Nanobody variants against mannose-6-phosphate isomerase

Target, mannose-6-phosphate isomerase from Limosilactobacillus fermentum: MDMQVDEVVIPAATSFTWDDTSQNLILIVLAGHLFFNDQVAGPDQTLVVPAGQTTTLTVDGQEALHALLMVHQAPTMLAAPLLGC

Starting nanobody, numbered sequentially along the chain: DVQLVESGGGLVQPGGSLRLSCAASGFTFSTSVMGWFRQAPGKEREFIGAINRRRNITYYAVSEKGRFTISRDNSKNTLYLQMNSLRPEDTAVYYCAALTRLYYYSVMEEFFDYWGQGTLVTVSS

Folding the sequences together gives this model.
């Protein structure tokens, strides 16, 4: 039980960005809908937003987002060719 | 006592840029969610954006379409708003606001505990 969890309400028609070099953002949607690229996450769904790039997400235009926010240390990539298959 | 003091407002031509600052004191800035709002004459106060304390998340009203950038410098207890491609409809009083609650928050206006007095931005030829 070592993860810090924030509960957040984000207004409708709001975008937000994750910009962290080493930590993934984990979003658990409790209410509302969240758009990421061509994907949507609604109630009871979880998004993982990767570290190492700036990612923009958009809350639905009609309903506020209620979500849990957690961070998770991104794994270090190994030098070996892990995906050689 | 908590104080938020905005500065950097003024007259600017359409298409210009302006950087607002908000100097904060009387609370722990580094653990606060900080936000920018504005109120044009005859209109309700509207959300521009916000920035969280420790997770490096920035929030923007979708209507701004990437013209504004929020940043913070925790070592100087200062919040910034960079405004580019300014238009006459951006004329308003701009307010800095602070939300000091931990673990649960909303970036909706009613959740912000402390407010500055505002700085006027006028965009006109």
């Amino acid at each position: 039980m070592d993860m810090q969890v924030d509960e957040v309400v984000i207004p409708a028609a709001t975008s937000f960005t994750w910009d962290d070099t080493s930590q993934n953002l984990i979003l658990i949607v409790l209410a509302g809908h969240l758009f990421f690229n061509d994907q949507v996450a609604g109630p009871d769904q979880t998004l993982v937003v990767p570290a190492g790039q700036t990612t923009t997400l958009t809350v639905d235009g009609q309903e506020a987002l209620h979500a849990l926010l957690m961070v998770h240390q991104a794994p270090t990539m190994l030098a070996a060719p892990l995906l050689g298959c | 006592d908590v104080q938020l003091v905005e500065s950097g407002g003024g007259l600017v031509q359409p298409g210009g840029s302006l950087r607002l600052s908000c100097a904060a004191s009387g609370f722990t800035f580094s653990t606060s969610v900080m936000g920018w709002f504005r109120q044009a004459p005859g209109k309700e106060r509207e959300f521009i954006g916000a920035i969280n304390r420790r997770r490096n998340i920035t929030y923007y009203a979708v209507s701004e379409k990437g013209r504004f950038t929020i940043s913070r410098d925790n070592s100087k207890n200062t919040l910034y708003l960079q405004m580019n491609s300014l238009r006459p409809e951006d004329t308003a009083v701009y307010y800095c606001a602070a939300l000091t609650r931990l673990y649960y928050y909303s970036v909706m206006e009613e959740f912000f505990d402390y407010w500055g007095q505002g700085t006027l931005v006028t965009v006109s030829s």

All structures and binding effects described here are computed, and none is measured.

Mutant 1. S106R, in the binder's CDR3, ranks worse than the starting design, which serves as the template. Ser106 lies against target Val9 and hydrogen-bonds to its backbone, whereas the arginine mutant cannot be placed reliably on the target. A long, charged side chain may fit poorly so close to this strand.

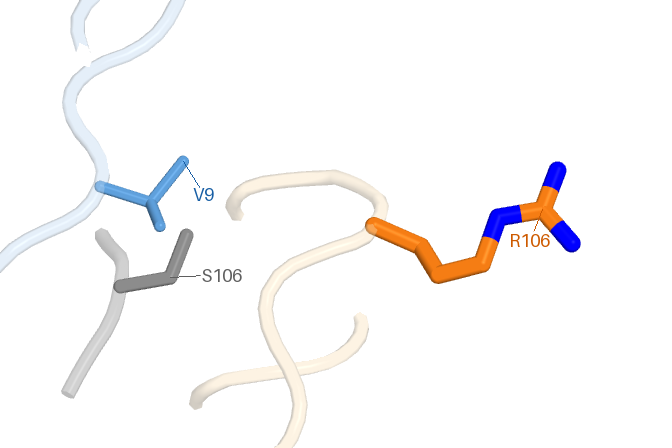
S106R laid onto the template's pose near target Val9, with the old side chain in gray, the new one in orange and the target in blue. These views use one predicted model apiece and draw its polar contacts as dashes; the discussion ignores those that don't recur across predictions.

Mutant 2. N56P, in CDR2, is predicted to destabilize the complex. Asn56 only grazes the target from Thr17 to Asp20, yet with proline the binding arrangement becomes uncertain. Those faint contacts explain little, though proline's restricted backbone and missing amide hydrogen could distort the binder loop.

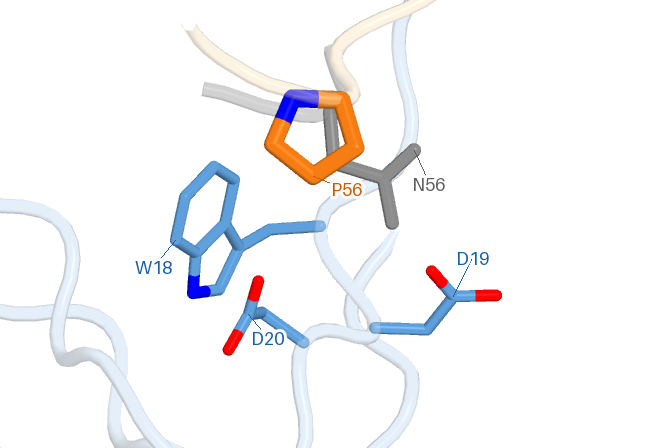
N56P beside target Trp18, Asp19 and Asp20.

Mutant 3. With Y103T in CDR3, the prediction comes out about level, and the template stays. Tyr103 makes a main-chain hydrogen bond with target Glu7, while Thr103 holds no consistent contact. Neither that bond nor the ring appears decisive in this template.

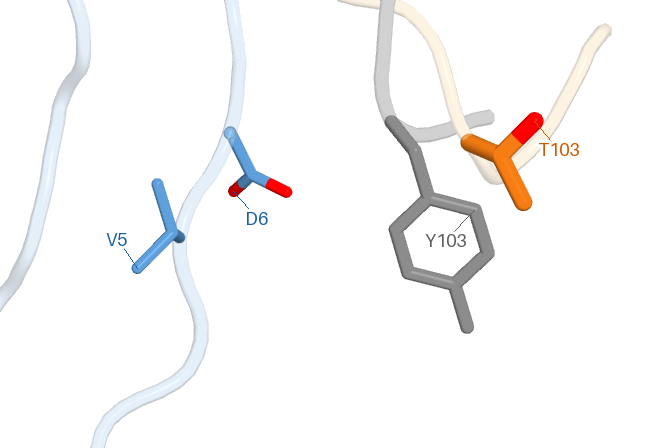
Y103T with target Val5 and Asp6.

Mutant 4. The modelled interaction gets weaker with N56D in CDR2. A neutral amide at the fringe of the interface becomes a carboxylate, and no dependable pose emerges. Repulsion from nearby target Asp19 and Asp20 is a possible cost in this template, though the contacts cannot establish it.

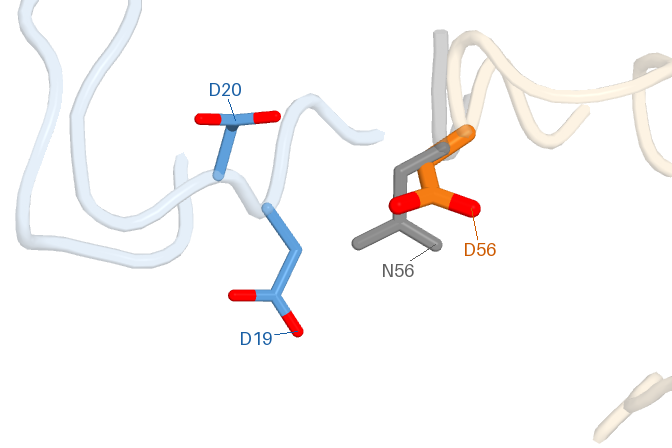
N56D superimposed on the template's pose, with target Asp19 and Asp20.

Mutant 5. S106W, in CDR3, comes out behind in the prediction. Where serine rests on target Val9 and bonds to its backbone, tryptophan leaves the docking unresolved. Arginine and tryptophan differ in chemistry but are both large, which suggests that bulk is the difficulty.

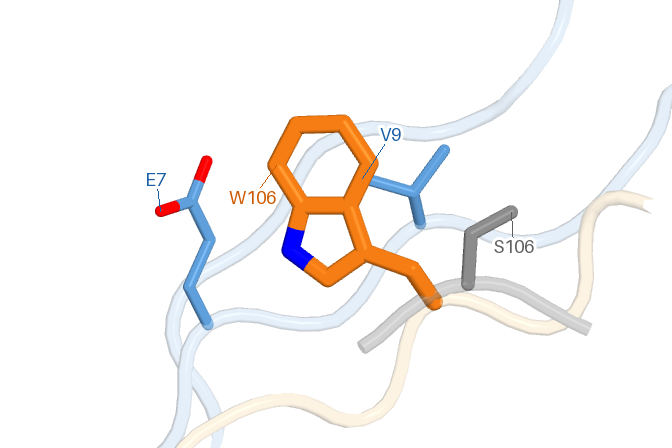
S106W near target Glu7 and Val9.

Mutant 6. The CDR2 mutation T58H ranks worse. Thr58 pairs its backbone with that of target Thr17, and the histidine mutant has no trustworthy placement to compare. Beta-branched threonine favors an extended backbone, so it may support this pairing better than histidine does.

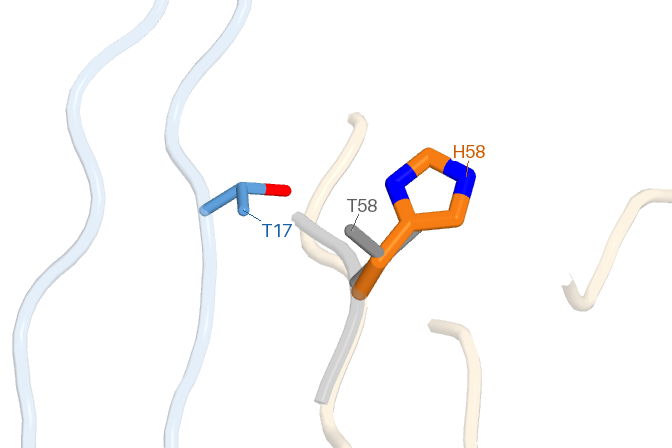
T58H next to target Thr17.

Mutant 7. V107A shortens a CDR3 side chain, and the modelled interaction gets weaker. Val107 forms a backbone hydrogen bond with target Val9 and leans on Pro11. The alanine complex is too uncertain to read, but less hydrophobic surface against the proline ring is a plausible cause.

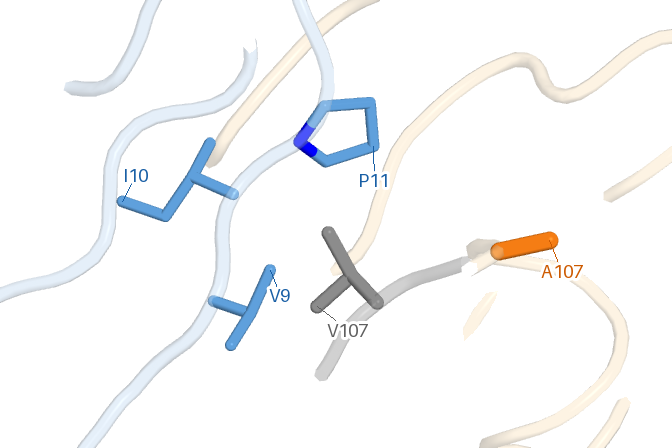
V107A overlaid on the template's pose, with target Val9, Ile10 and Pro11.

Mutant 8. Y104M, in CDR3, ranks about the same and is not kept. The Tyr104 ring lies across target Glu7 and Val9, whereas methionine finds no lasting partner. This packing seems to contribute little in the starting design.

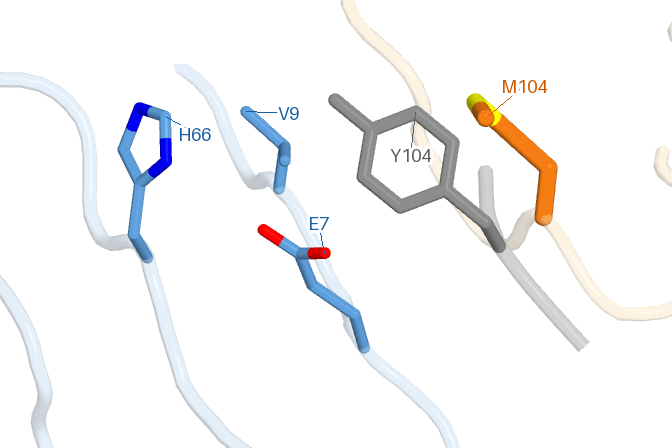
Y104M with target Glu7, Val9 and His66.

Mutant 9. I57Q, in CDR2, is predicted to destabilize the complex. Ile57 sits against target Phe16 and Trp18, and with glutamine the binder's position is in doubt. A polar amide probably suits this aromatic patch less well than a branched hydrocarbon.

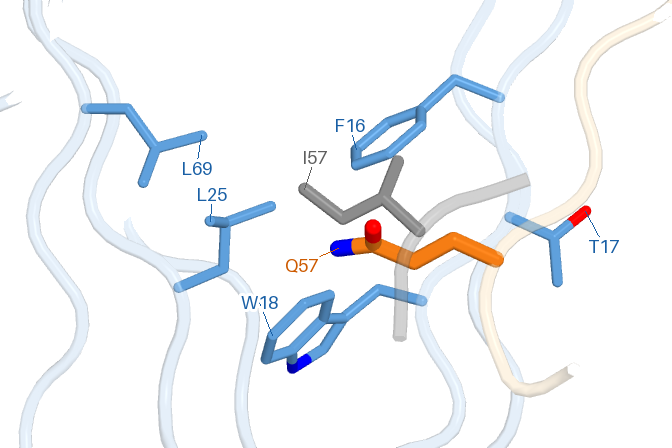
I57Q among target Phe16, Trp18, Leu25 and Leu69.

Mutant 10. R55M, in CDR2, comes out ahead in the prediction. Arg55 forms a salt bridge with target Asp6 and touches Trp18 and Val71, while Met55 instead settles against Asp6, Leu69 and Met70. These surroundings are largely nonpolar, so a flexible, uncharged side chain may fit well enough to outweigh the lost salt bridge. This mutant becomes the template.

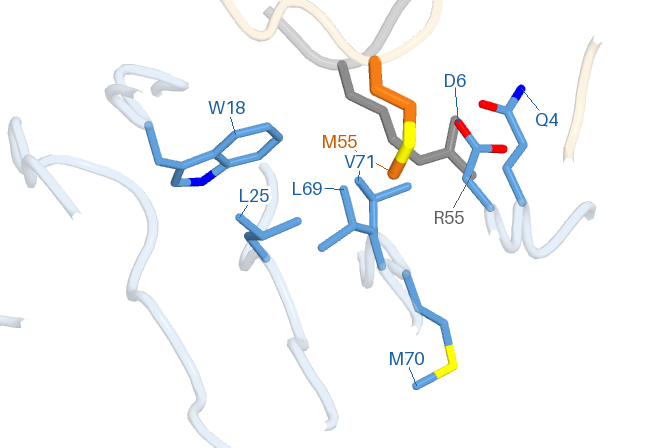
R55M with target Asp6, Trp18, Leu69, Met70 and Val71.

Mutant 11. On the template carrying Met55, the CDR2 mutation I57W ranks far worse. Isoleucine's packing against target Phe16 and Trp18 gives way to a complex with no well-defined geometry. Hydrophobicity alone seems insufficient here, and the indole may be too large for the space beside the target's rings.

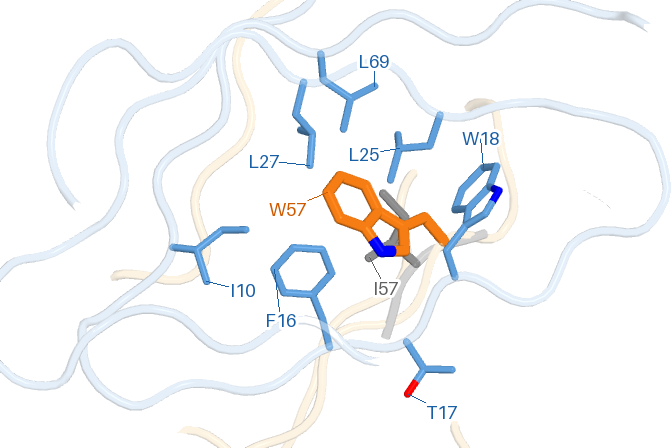
I57W among target Ile10, Phe16, Trp18, Leu25, Leu27 and Leu69.

Mutant 12. With N56V in CDR2, the modelled interaction gets much weaker. Asparagine lies by the target loop at Asp19 and Asp20, but the valine mutant cannot be positioned with confidence. Valine has no side-chain hydrogen-bonding group and disfavors some turn shapes open to asparagine, and either difference could matter.

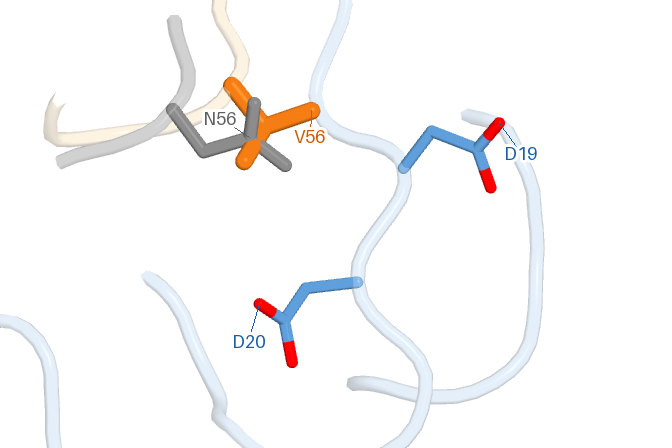
N56V beside target Asp19 and Asp20.

Mutant 13. Y104F removes a hydroxyl from CDR3 and comes out far behind in the prediction. Tyr104 touches target Glu7 in this template, and Phe104 touches both Glu7 and Val9. Elsewhere, binder Met55 shifts from target Met70 to Val71. These modest changes do not explain so large a drop.

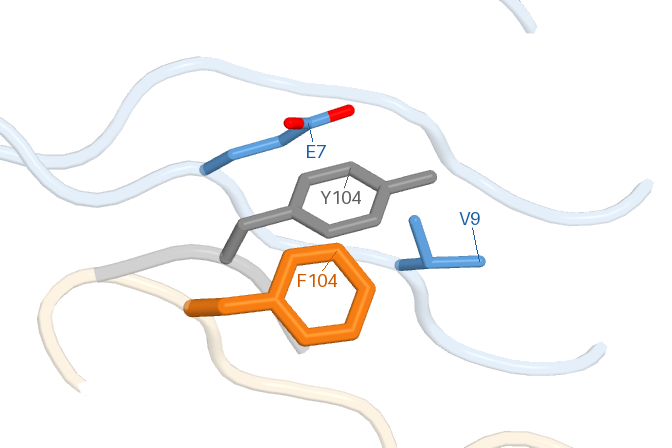
Y104F with target Glu7 and Val9.

Mutant 14. V107L, in CDR3, is predicted to stabilize the complex greatly. In the current template, Val107 meets target Pro11 but lacks the backbone hydrogen bond to Val9 seen at the start. Leu107 keeps the packing and restores that bond, perhaps because its longer reach lets both coexist. Other binder residues adjust too: framework Phe47 reaches target Pro11, Asn56 meets target Trp18, and Arg53 replaces Arg54 in a salt bridge with target Asp6. Binder Met55 loses contact with target Asp6 and Leu69. The gain may therefore reflect a broader reseating of the nanobody. The template now carries R55M and V107L.

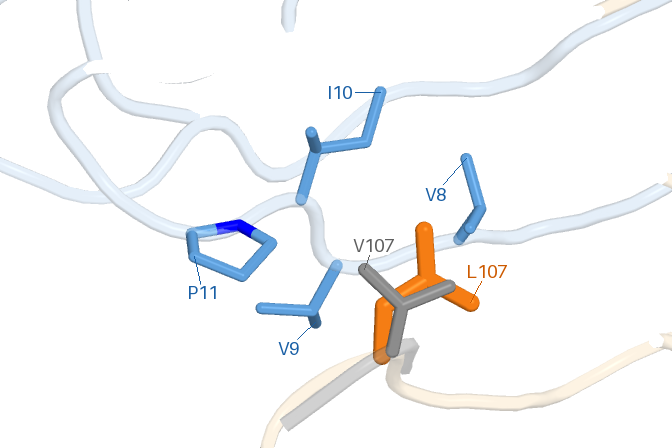
V107L alongside target Val8, Val9, Ile10 and Pro11.

Mutant 15. N56D, in CDR2 of the updated template, ranks about the same and is not adopted. Here Asn56 rests on target Trp18, pairs its backbone with Asp19 and hydrogen-bonds to Asp20. Asp56 gives these up and brings a like charge near Asp20, while binder Thr58 loses its hydrogen bonding to target Thr17. The contacts do not account for the even result. Since this mutation ranks worse in mutant 4, the rest of the interface may now be compensating.

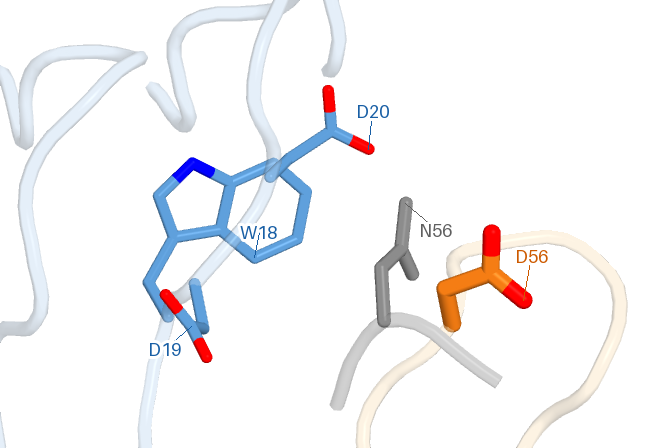
N56D near target Trp18, Asp19 and Asp20.

Mutant 16. The modelled interaction is essentially unchanged by I57V in CDR2, and the template keeps isoleucine. Valine still contacts target Phe16 and Trp18, although binder Thr58 loses a side-chain hydrogen bond with target Thr17. Unlike glutamine and tryptophan, tried on earlier templates, valine is both compact and nonpolar, which probably explains the tolerance.

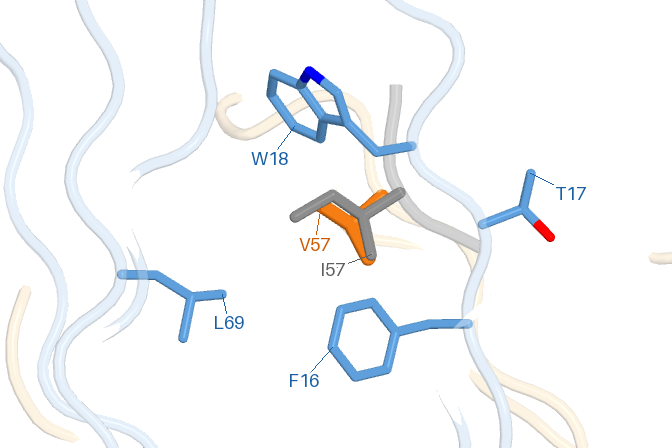
I57V with target Phe16, Thr17, Trp18 and Leu69.

Mutant 17. Y104E, in CDR3, comes out roughly even in the prediction and is not carried forward. Like tyrosine, glutamate lies against target Glu7, but it brings negative charges close together. Solvent exposure might soften the repulsion, though the contacts offer no rule covering methionine, phenylalanine and glutamate at this position.

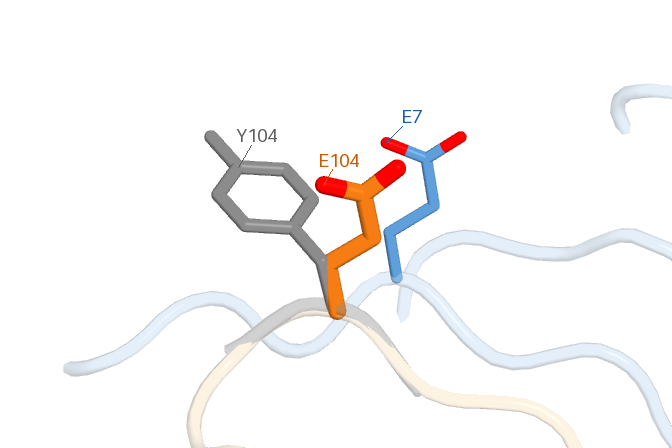
Y104E next to target Glu7.

Mutant 18. S106D, in CDR3, ranks about level with the template, which stays as it is. Aspartate retains serine's contact with target Val9, while binder Tyr105 loses its hydrogen bond to target Asp6. The result fits a preference for short side chains at 106, although the bulky ones are tested only on the starting design.

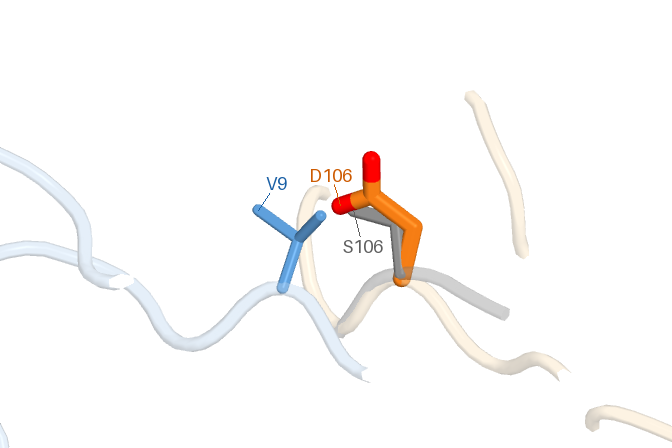
S106D beside target Val9.

The best design overall is mutant 14, which carries R55M and V107L. It ranks far better than the start, and its interface is predicted with confidence.

Final sequence: DVQLVESGGGLVQPGGSLRLSCAASGFTFSTSVMGWFRQAPGKEREFIGAINRRMNITYYAVSEKGRFTISRDNSKNTLYLQMNSLRPEDTAVYYCAALTRLYYYSLMEEFFDYWGQGTLVTVSS

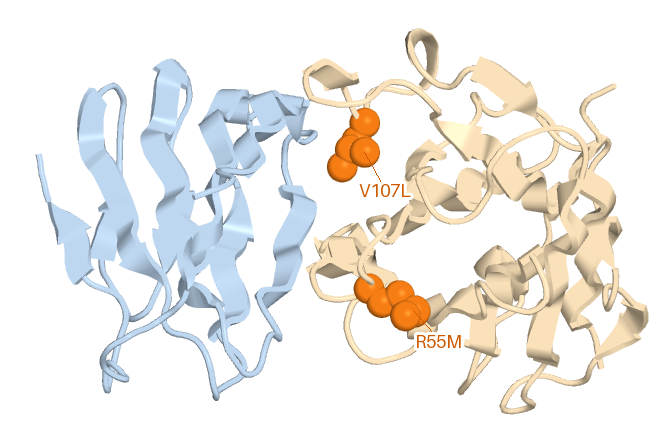
The final complex, with the target in pale blue, the binder in pale orange and the side chains from R55M and V107L as orange spheres.

The predictions favor a binder that pairs its backbone with the target's strands and adds well-fitted nonpolar side chains. In CDR3, Tyr103, Tyr105 and Leu107 bond along the target backbone at Glu7 and Val9. Binder Thr58, Tyr60 and Val62 pair with target Thr17, Ser15 and Ala13, while binder Tyr59 covers target Ile10, Thr14 and Phe16. Binder Arg53 and Arg54 add polar contacts to target Asp6 and Gln4. Of these positions, only 58, 103 and 107 are tested by mutation.

The clearest predicted preference is for leucine at binder position 107, against target Pro11. Position 57 suits isoleucine or valine against target Phe16 and Trp18. Methionine is favored over arginine at 55, though its contacts do not persist in the final model. Threonine suits 58, a short side chain suits 106, and asparagine at 56 offers hydrogen bonds to the target's acidic loop.

The predictions disfavor bulky residues at 106, alanine at 107, glutamine or tryptophan at 57, histidine at 58, and proline or valine at 56, where aspartate is tolerated only in the later template. Position 104 calls for care: methionine and glutamate rank about level while phenylalanine ranks far worse, each on a different template, so even a conservative mutation needs checking in the design that will carry it.